# Substitutions in a minibinder against a ParB/Sulfiredoxin domain-containing protein

The target is a ParB/Sulfiredoxin domain-containing protein from Actinomycetes.

Target sequence: MAISPVHLPTALVARYRAVDRERVGSALVDTPRHLDALTSDIEEHGILTPLNLGFNEEFGTLDGNHRIAVALRLGLESVPVALFAEALSPRPEHARPMRPDDLAVLRHSLESARPRPLTPSGRSRTAGGGPRRR

Starting binder sequence: MTREELLELFRRMSPAQQRRFARDADRLSGAKLDEFVAAVRAGGLSARELNGLSDSEFNVFSLLDNAARQ

Backbone model:
């Protein structure tokens, strides 16, 4: 089920860049032409495809390393992010350690972005022999 | 598209680029790889199309596109 994106501070999201992807300008995967084209589109239209950030109390895992690099280049204060809770195991090789201050922000943002379970929202009552079945 | 064209582009990559390509390409379907080879043949993806790519897709496309241009 898709989670609605939330806007998070660029600096926060940038902390979860993959180690090997933090080397913007690396000859290995950095292609200035492609980053320049992406920069031009984002400057004109913004980030239209949300980044993805999985997180838990131990680590965060970002997909969107090129978009966050462009956000930093352009000085954008915030970026759209699809947040999701991530299982502790297995740990992805590119996961970054979770910062406690960030965890609090991310948990709060996730709670605000998804439908809350409502106490009356589908639970059967058992008082007076109410149907629990079906 | 033939596997020969993909292999030709791969051979143009450095050993480090080949290792990265293999890692990121493992996360893509064969259909997506075919799409990227076709896009490289047609002169590349537009800026908007690049905006929609995942990290693995961006890396794989960029490596193929660079290999095609030398």
């Amino acid at each position: 089920m898709a989670i609605s994106p939330v806007h998070l501070p660029t600096a926060l999201v940038a902390r979860y860049r993959a180690v090997d992807r933090e080397r913007v300008g690396s000859a290995l995967v950095d292609t200035p032409r492609h980053l320049d084209a992406l920069t031009s589109d984002i400057e004109e239209h913004g980030i239209l495809t949300p980044l993805n950030l999985g997180f838990n109390e131990e680590f965060g895992t970002l997909d969107g390393n090129h978009r966050i690099a462009v956000a930093l280049r352009l000085g954008l204060e915030s970026v759209p992010v699809a947040l999701f809770a991530e299982a502790l195991s297995p740990r992805p090789e590119h996961a970054r350690p979770m910062r406690p201050d960030d965890l609090a922000v991310l948990r709060h943002s996730l709670e605000s972005a998804r439908p809350r379970p409502l106490t009356p929202s589908g639970r059967s009552r058992t008082a007076g022999g109410g149907p629990r079945r079906r | 598209m033939t596997r020969e064209e993909l292999l030709e582009l791969f051979r143009r990559m450095s050993p480090a680029q080949q290792r990265r390509f293999a890692r990121d390409a493992d996360r893509l379907s064969g259909a997506k790889l075919d799409e990227f080879v076709a896009a490289v043949r047609a002169g590349g993806l537009s800026a908007r199309e690049l905006n929609g790519l995942s990290d693995s897709e961006f890396n794989v496309f960029s490596l193929l596109d660079n290999a095609a241009r030398q």

Every structure and effect described here comes from computational prediction rather than measurement.

## Arginine 20 to threonine

The first step changes the binder's arginine 20, which forms a salt bridge from helix 2 to target Asp20, to threonine. The variant scores level with the starting design, which remains the incumbent, or best design so far. Thr20 makes no stable target contact, so the bridge appears dispensable.

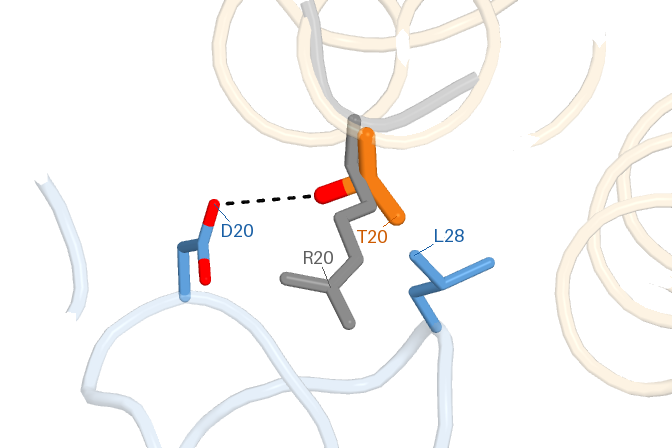
Arginine 20 to threonine near target Asp20 and Leu28, with the old side chain (gray) overlaid on the new pose, the new one orange and target residues blue. Here and below, any dashes link polar atoms that lie close in one sampled model; the text counts only contacts that most of the models share.

## Asparagine 59 to aspartate and aspartate 65 to serine

In binder helix 5, Asn59 touches target Val29 and hydrogen-bonds to His66, while Asp65 forms a salt bridge with target Arg33 and both hydrogen-bonds to and packs against His34. Replacing them with aspartate and serine, respectively, is predicted to weaken binding, and the pair is dropped.

Asp59 keeps the old contacts, but Ser65 makes only a hydrogen bond to Arg33, and binder Ser62 also leaves His34. The losses around position 65 are the likelier cause, though neither substitution is tested alone.

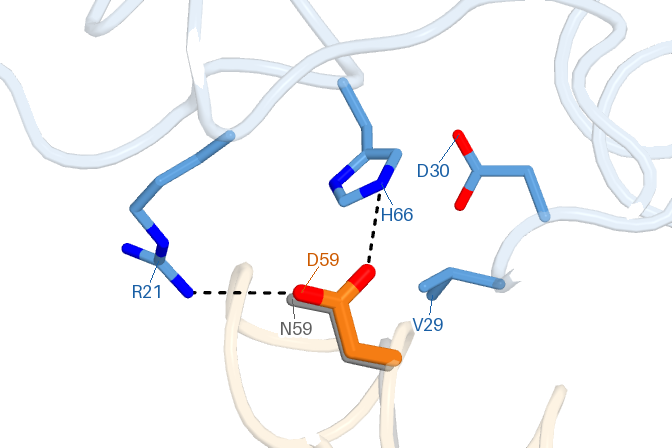
Asparagine 59 to aspartate, with target Arg21, Val29, Asp30 and His66.

## Alanine 47 to glycine

Alanine 47, in binder helix 4, rests against target Ala37. Its substitution to glycine is computed to be favorable and enters the incumbent.

Gly47 only grazes target Ala37, Leu38 and Asp41. Elsewhere, binder Arg20 gains a salt bridge to target Glu22, and binder Asn66 a hydrogen bond to target Arg33. Removing the methyl group may let the binder settle more comfortably against the target helix.

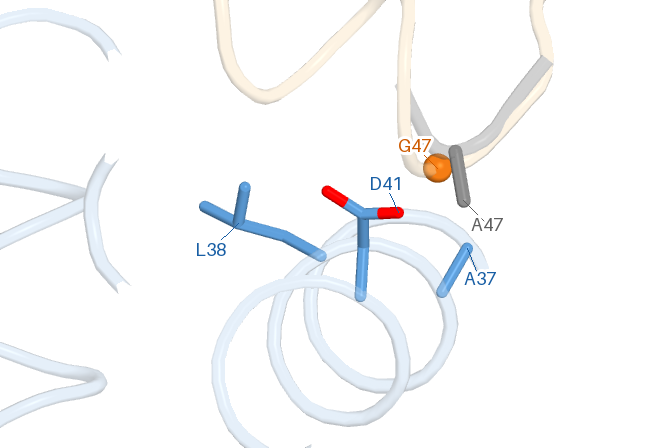
Alanine 47 to glycine, with target Ala37, Leu38 and Asp41.

## Alanine 16 to leucine

Binder alanine 16, in helix 2, is in marginal contact with target Leu28 and becomes leucine. Predicted binding is essentially unchanged, so the alanine stays. Leu16 does pack against Leu28, but this hydrophobic contact seems to add little.

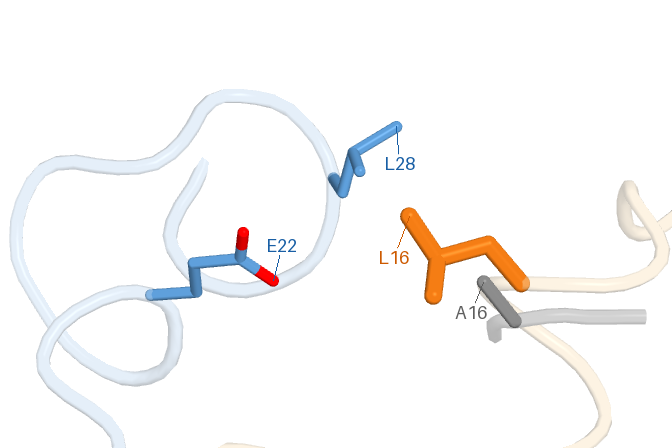
Alanine 16 to leucine, with target Glu22 and Leu28.

## Arginine 48 to asparagine

This step changes arginine 48 of binder helix 4 to asparagine. The arginine lies against target Asp41, His45 and Leu48, with a salt bridge to Asp41 and a hydrogen bond to His45. The variant scores about the same as the incumbent and is not kept. Asn48 makes only a backbone hydrogen bond to Asp41, suggesting that the arginine contributes less than its contacts imply.

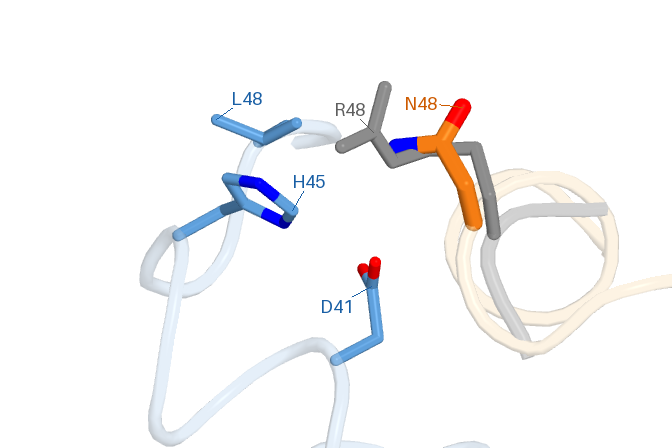
Arginine 48 to asparagine, with target Asp41, His45 and Leu48.

## Glycine 30 to proline and phenylalanine 58 to tryptophan

Glycine 30, in binder helix 3, has no stable target contact and becomes proline. Phenylalanine 58, in helix 5, sits against target His34, Leu38 and His66 and becomes tryptophan. Together they score above the incumbent, and both are carried forward.

Pro30 stays off the target. Trp58 extends the packing to target Leu35 and hydrogen-bonds to His66 and the Val29 backbone. Binder Ser62 and Asn66 gain bonds to target Thr31, although some contacts elsewhere lapse. The larger ring, with its polar NH, plausibly suits this partly polar pocket, but an effect of proline on the binder's fold cannot be excluded.

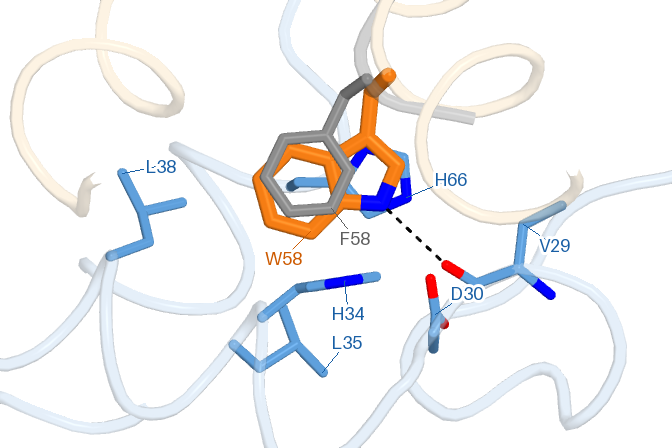
Phenylalanine 58 to tryptophan, with target Val29, Asp30, His34, Leu35, Leu38 and His66.

## Aspartate 55 to arginine

Aspartate 55, in binder helix 5, nestles against target Asp63, Gly64 and Asn65. It hydrogen-bonds to the Gly64 and Asn65 backbone and the Asn65 side chain, and makes a backbone bond to Asp63 despite their like charges. Arginine in its place is predicted to weaken binding greatly and is rejected.

Arg55 touches Asp63 and bonds to target His94, but the original hydrogen bonds vanish, as does the backbone bond from binder Leu53 to target Arg67. A short acceptor that fits this loop apparently matters more than relief of the charge repulsion.

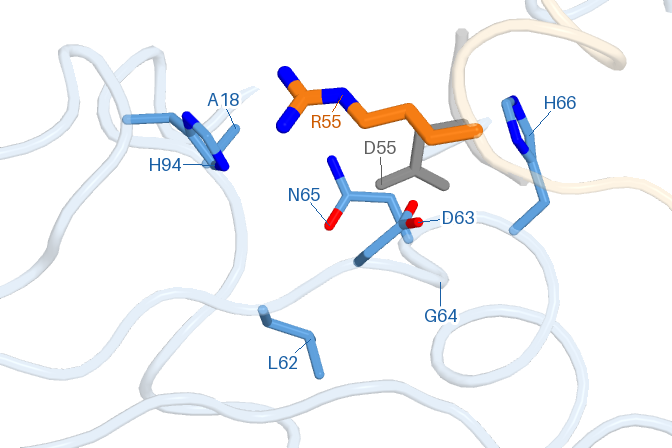
Aspartate 55 to arginine, with target Asp63, Gly64, Asn65, His66 and His94.

## Arginine 20 to isoleucine and glycine 47 to aspartate

In the incumbent, binder Arg20 merely brushes target Val29, and binder Gly47 lies lightly against target Ala37, Leu38 and Asp41. Changing them to isoleucine and aspartate, respectively, is computed to be strongly unfavorable, and neither is kept.

Ile20 packs against target Leu28, and Asp47 against Ala37 and Asp41. Bulk and negative charge beside Asp41 are a likely liability, consistent with the earlier gain from glycine, but the isoleucine may share responsibility.

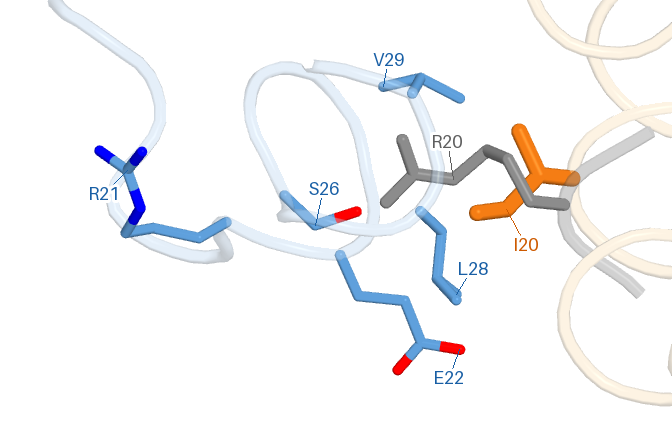
Arginine 20 to isoleucine, with target Arg21, Glu22, Leu28 and Val29.

## Arginine 20 to histidine and asparagine 59 to serine

Binder arginine 20, which skims target Val29, becomes histidine, and asparagine 59, which packs against the same valine, becomes serine. The pair is computed to be neutral, leaving the incumbent in place. Both new residues contact Val29, so this part of the target loop seems to accept varied partners.

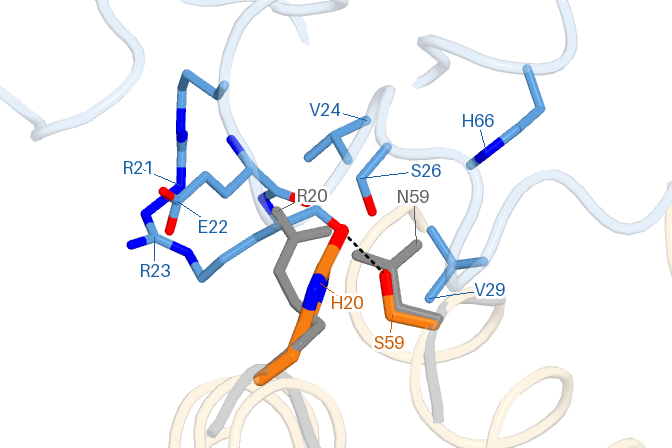
Arginine 20 to histidine and asparagine 59 to serine, with target Arg21, Glu22, Val29 and His66.

## Arginine 69 to glutamine

Near the binder's C-terminus, arginine 69 lies against target Arg33, placing like charges together. Its substitution to glutamine makes no appreciable difference to predicted binding and is not adopted. Gln69 still packs against Arg33, so the repulsion probably costs little.

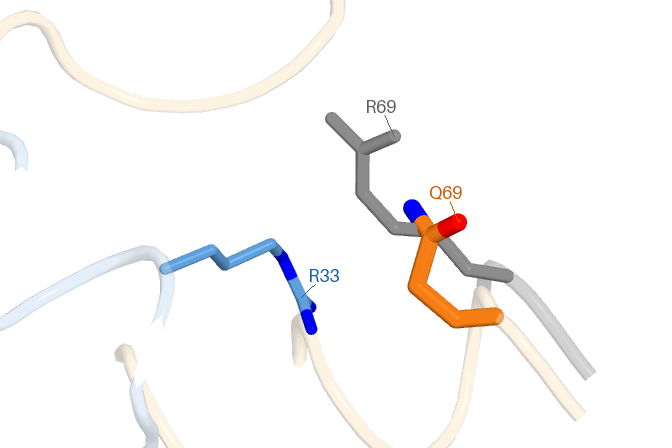
Arginine 69 to glutamine, with target Arg33.

## Leucine 53 to alanine and serine 54 to alanine

In the loop between binder helices 4 and 5, Leu53 makes a backbone hydrogen bond to target Arg67, and Ser54 lightly touches target Asp63 and Arg67. With alanine at both positions, the design scores far below the incumbent and is discarded.

The backbone bond survives and Ala54 still grazes Asp63, so local contacts explain little. Further along, binder Trp58 and Asn59 lose contacts with target Val29, and binder Ser62 its bond to target Thr31. One or both loop side chains may help position helix 5.

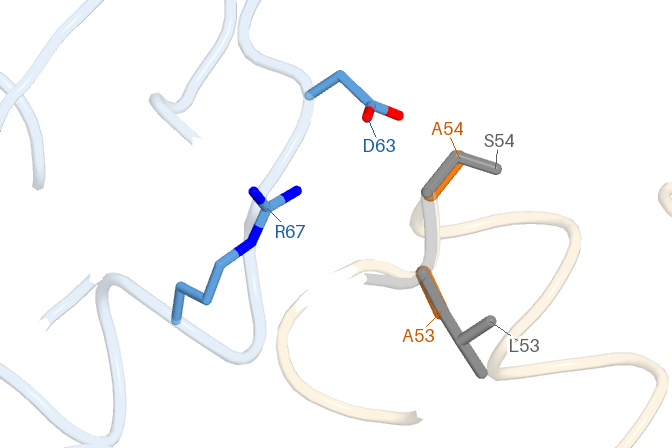
Leucine 53 and serine 54 to alanine, with target Asp63 and Arg67.

## Aspartate 55 to tyrosine

Binder aspartate 55, hydrogen-bonded into the target's Asp63 to Asn65 segment, now becomes tyrosine. The substitution is computed to be highly unfavorable, and the aspartate stays.

Tyr55 keeps the backbone bond to Asp63 and packs against target Asn65 and His66, but loses the bonds to Gly64 and Asn65. As with arginine, a large side chain seems unable to replace the compact carboxylate.

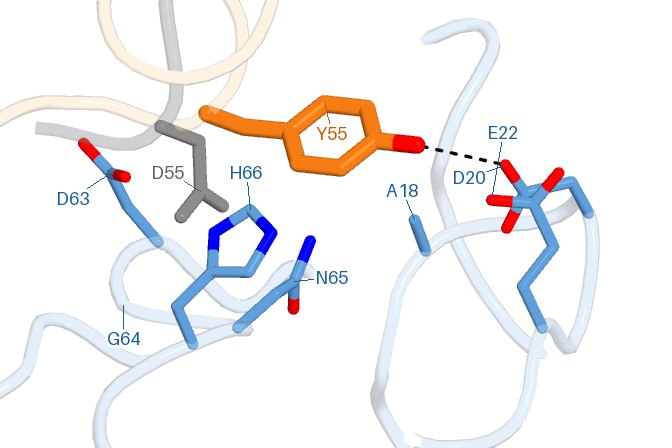
Aspartate 55 to tyrosine, with target Asp63, Gly64, Asn65 and His66.

## Arginine 20 to glutamate

This step reverses the charge of binder arginine 20, which has only slight contact with target Val29, by changing it to glutamate. The variant scores below the incumbent and is set aside. Glu20 packs against target Leu28, and binder Trp58 loses its bond to the Val29 backbone. That indirect loss may contribute, but the contacts give no firm explanation.

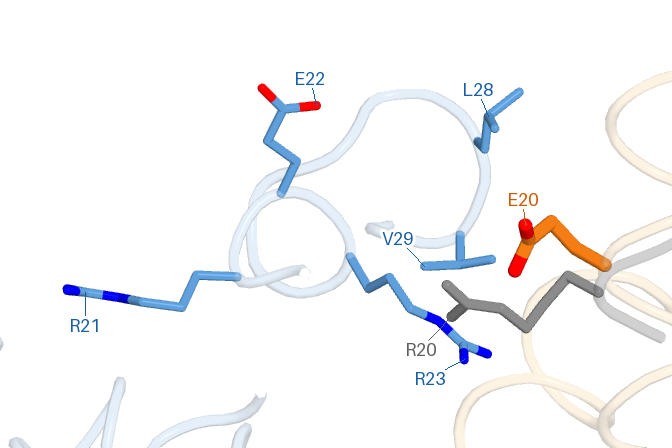
Arginine 20 to glutamate, with target Arg21, Glu22, Leu28 and Val29.

## Asparagine 51 to tryptophan

Asparagine 51, in binder helix 4, packs against target Leu38 and hydrogen-bonds to Asp41 and the Gly46 backbone. Tryptophan here is predicted to weaken binding severely and is rejected. The model cannot place this variant reliably, so no new contacts can be assigned. The rigid ring is probably too bulky for the site and ill suited to its polar groups.

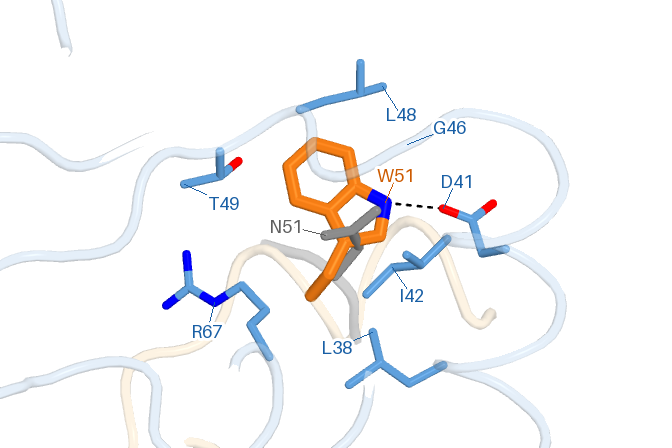
Asparagine 51 to tryptophan, with target Leu38, Asp41, Ile42, Gly46 and Thr49.

## Asparagine 51 to glutamine

The same binder asparagine, which contacts target Leu38, Asp41 and Gly46, next becomes glutamine. This is predicted to strengthen binding, and Gln51 joins the incumbent.

Gln51 preserves those contacts, adds packing against target Ile42, and hydrogen-bonds to the backbone of target Leu48 and Thr49. The extra methylene appears to carry the amide within reach of this loop without tryptophan's bulk. Elsewhere, some contacts shift, with binder Trp58 exchanging its bond to target Val29 for one to Asp30.

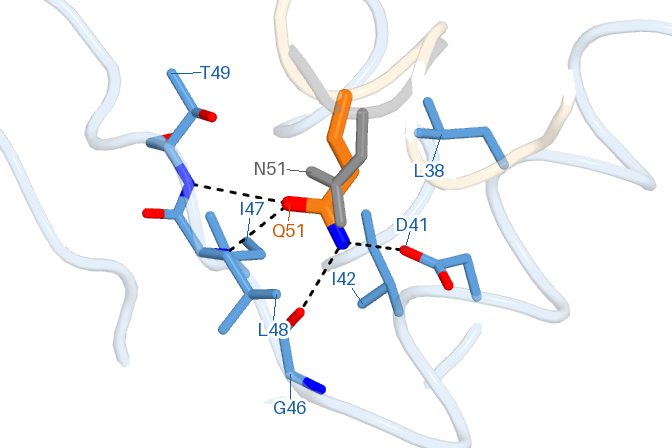
Asparagine 51 to glutamine, with target Leu38, Asp41, Ile42, Gly46, Leu48 and Thr49.

## Arginine 23 to tyrosine

Arginine 23, in binder helix 2, forms salt bridges with target Asp20 and Glu93. Changing it to tyrosine yields a design that scores on a par with the incumbent and is not kept. Tyr23 only brushes Glu93, again suggesting that salt bridges from this helix are expendable.

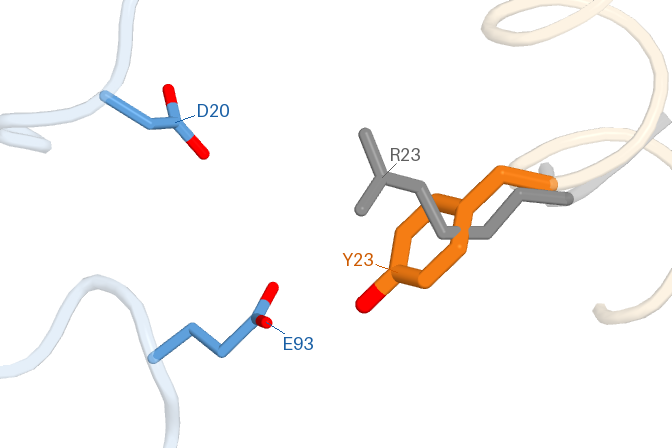
Arginine 23 to tyrosine, with target Asp20 and Glu93.

## Arginine 20 to glutamate alongside Gln51

In the current incumbent, binder arginine 20 forms salt bridges with target Asp20 and Glu22, and it again becomes glutamate. This time the substitution is computed to be neutral, and the arginine is retained.

Glu20 gives up the bridges and packs against target Leu28 and Val29. The earlier penalty thus seems to depend on the surrounding design, and not on a general need for positive charge here.

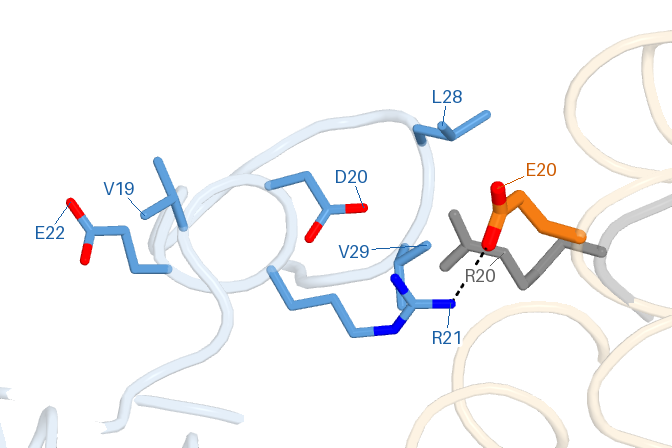
Arginine 20 to glutamate, with target Asp20, Glu22, Leu28 and Val29.

## Aspartate 24 to tyrosine

Binder aspartate 24, in helix 2, has no persistent target contact and becomes tyrosine. Predicted binding holds steady, and the incumbent stands. Tyr24 hydrogen-bonds to target Glu22, while binder Trp58 switches from target Asp30 back to Val29 and binder Gln17 leaves target Leu28. These changes may be minor or may offset one another.

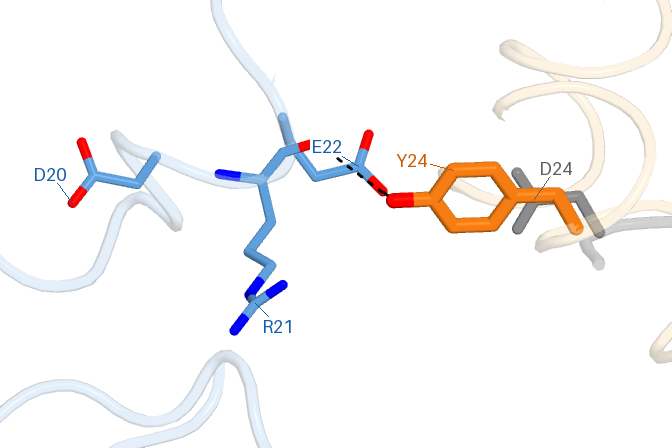
Aspartate 24 to tyrosine, with target Asp20, Arg21 and Glu22.

## Leucine 50 to glycine and serine 54 to glutamine

Leucine 50, in binder helix 4, packs against target His34 and becomes glycine. Serine 54, at the margin of target Asp63 and Arg67, becomes glutamine. The combination is computed to be unfavorable and is dropped.

Gly50 loses His34 and only grazes target Leu38, Gln54 hardly reaches Asp63, and binder Gln51 loses its bond to the target's Thr49 backbone. Lost packing and a looser helix could explain the result, but so could the loss of Ser54, which the unfavorable double alanine variant also lacks.

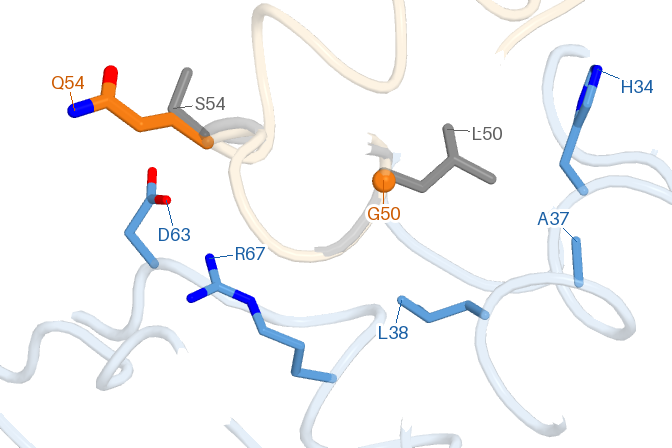
Leucine 50 to glycine and serine 54 to glutamine, with target His34, Ala37, Leu38, Asp63 and Arg67.

## The resulting design

The best design carries glycine 30 to proline, alanine 47 to glycine, asparagine 51 to glutamine and phenylalanine 58 to tryptophan. It scores far above the starting design, and its interface is predicted with confidence.

Final binder sequence: MTREELLELFRRMSPAQQRRFARDADRLSPAKLDEFVAAVRAGGLSGRELQGLSDSEWNVFSLLDNAARQ

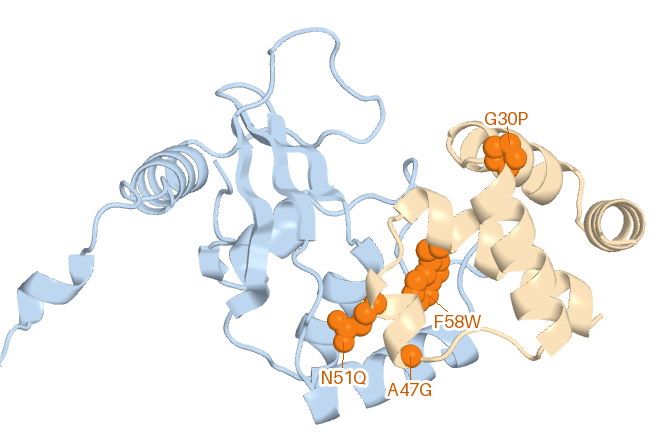
The final complex, with the target pale blue, the binder pale orange and side chains that differ from the start as orange spheres.

## What the target wants from a binder

The predictions favor an interface carried by binder helices 4 and 5. Position 51 does best with glutamine, whose slender amide reaches target Asp41 and the backbone of Gly46, Leu48 and Thr49. Position 55 favors aspartate, a short acceptor for target Gly64 and Asn65. Glycine is preferred at 47, facing target Ala37 and Asp41.

Evidence from paired substitutions is less certain. It supports tryptophan at binder position 58, introduced with Pro30, against target His34, Leu35, Leu38 and His66. It also supports keeping binder Leu50 against target His34, binder Asp65 beside target Arg33 and His34, and the binder's Leu53 and Ser54 loop.

The predictions argue against bulky side chains at binder position 55, tryptophan at 51 and, more tentatively, an acid at 47. Added contacts from helix 2 and changes to the binder's arginines at 20, 23, 48 and 69 bring no predicted gain, so close shape fit and well-placed hydrogen bonds appear to matter more than those charges.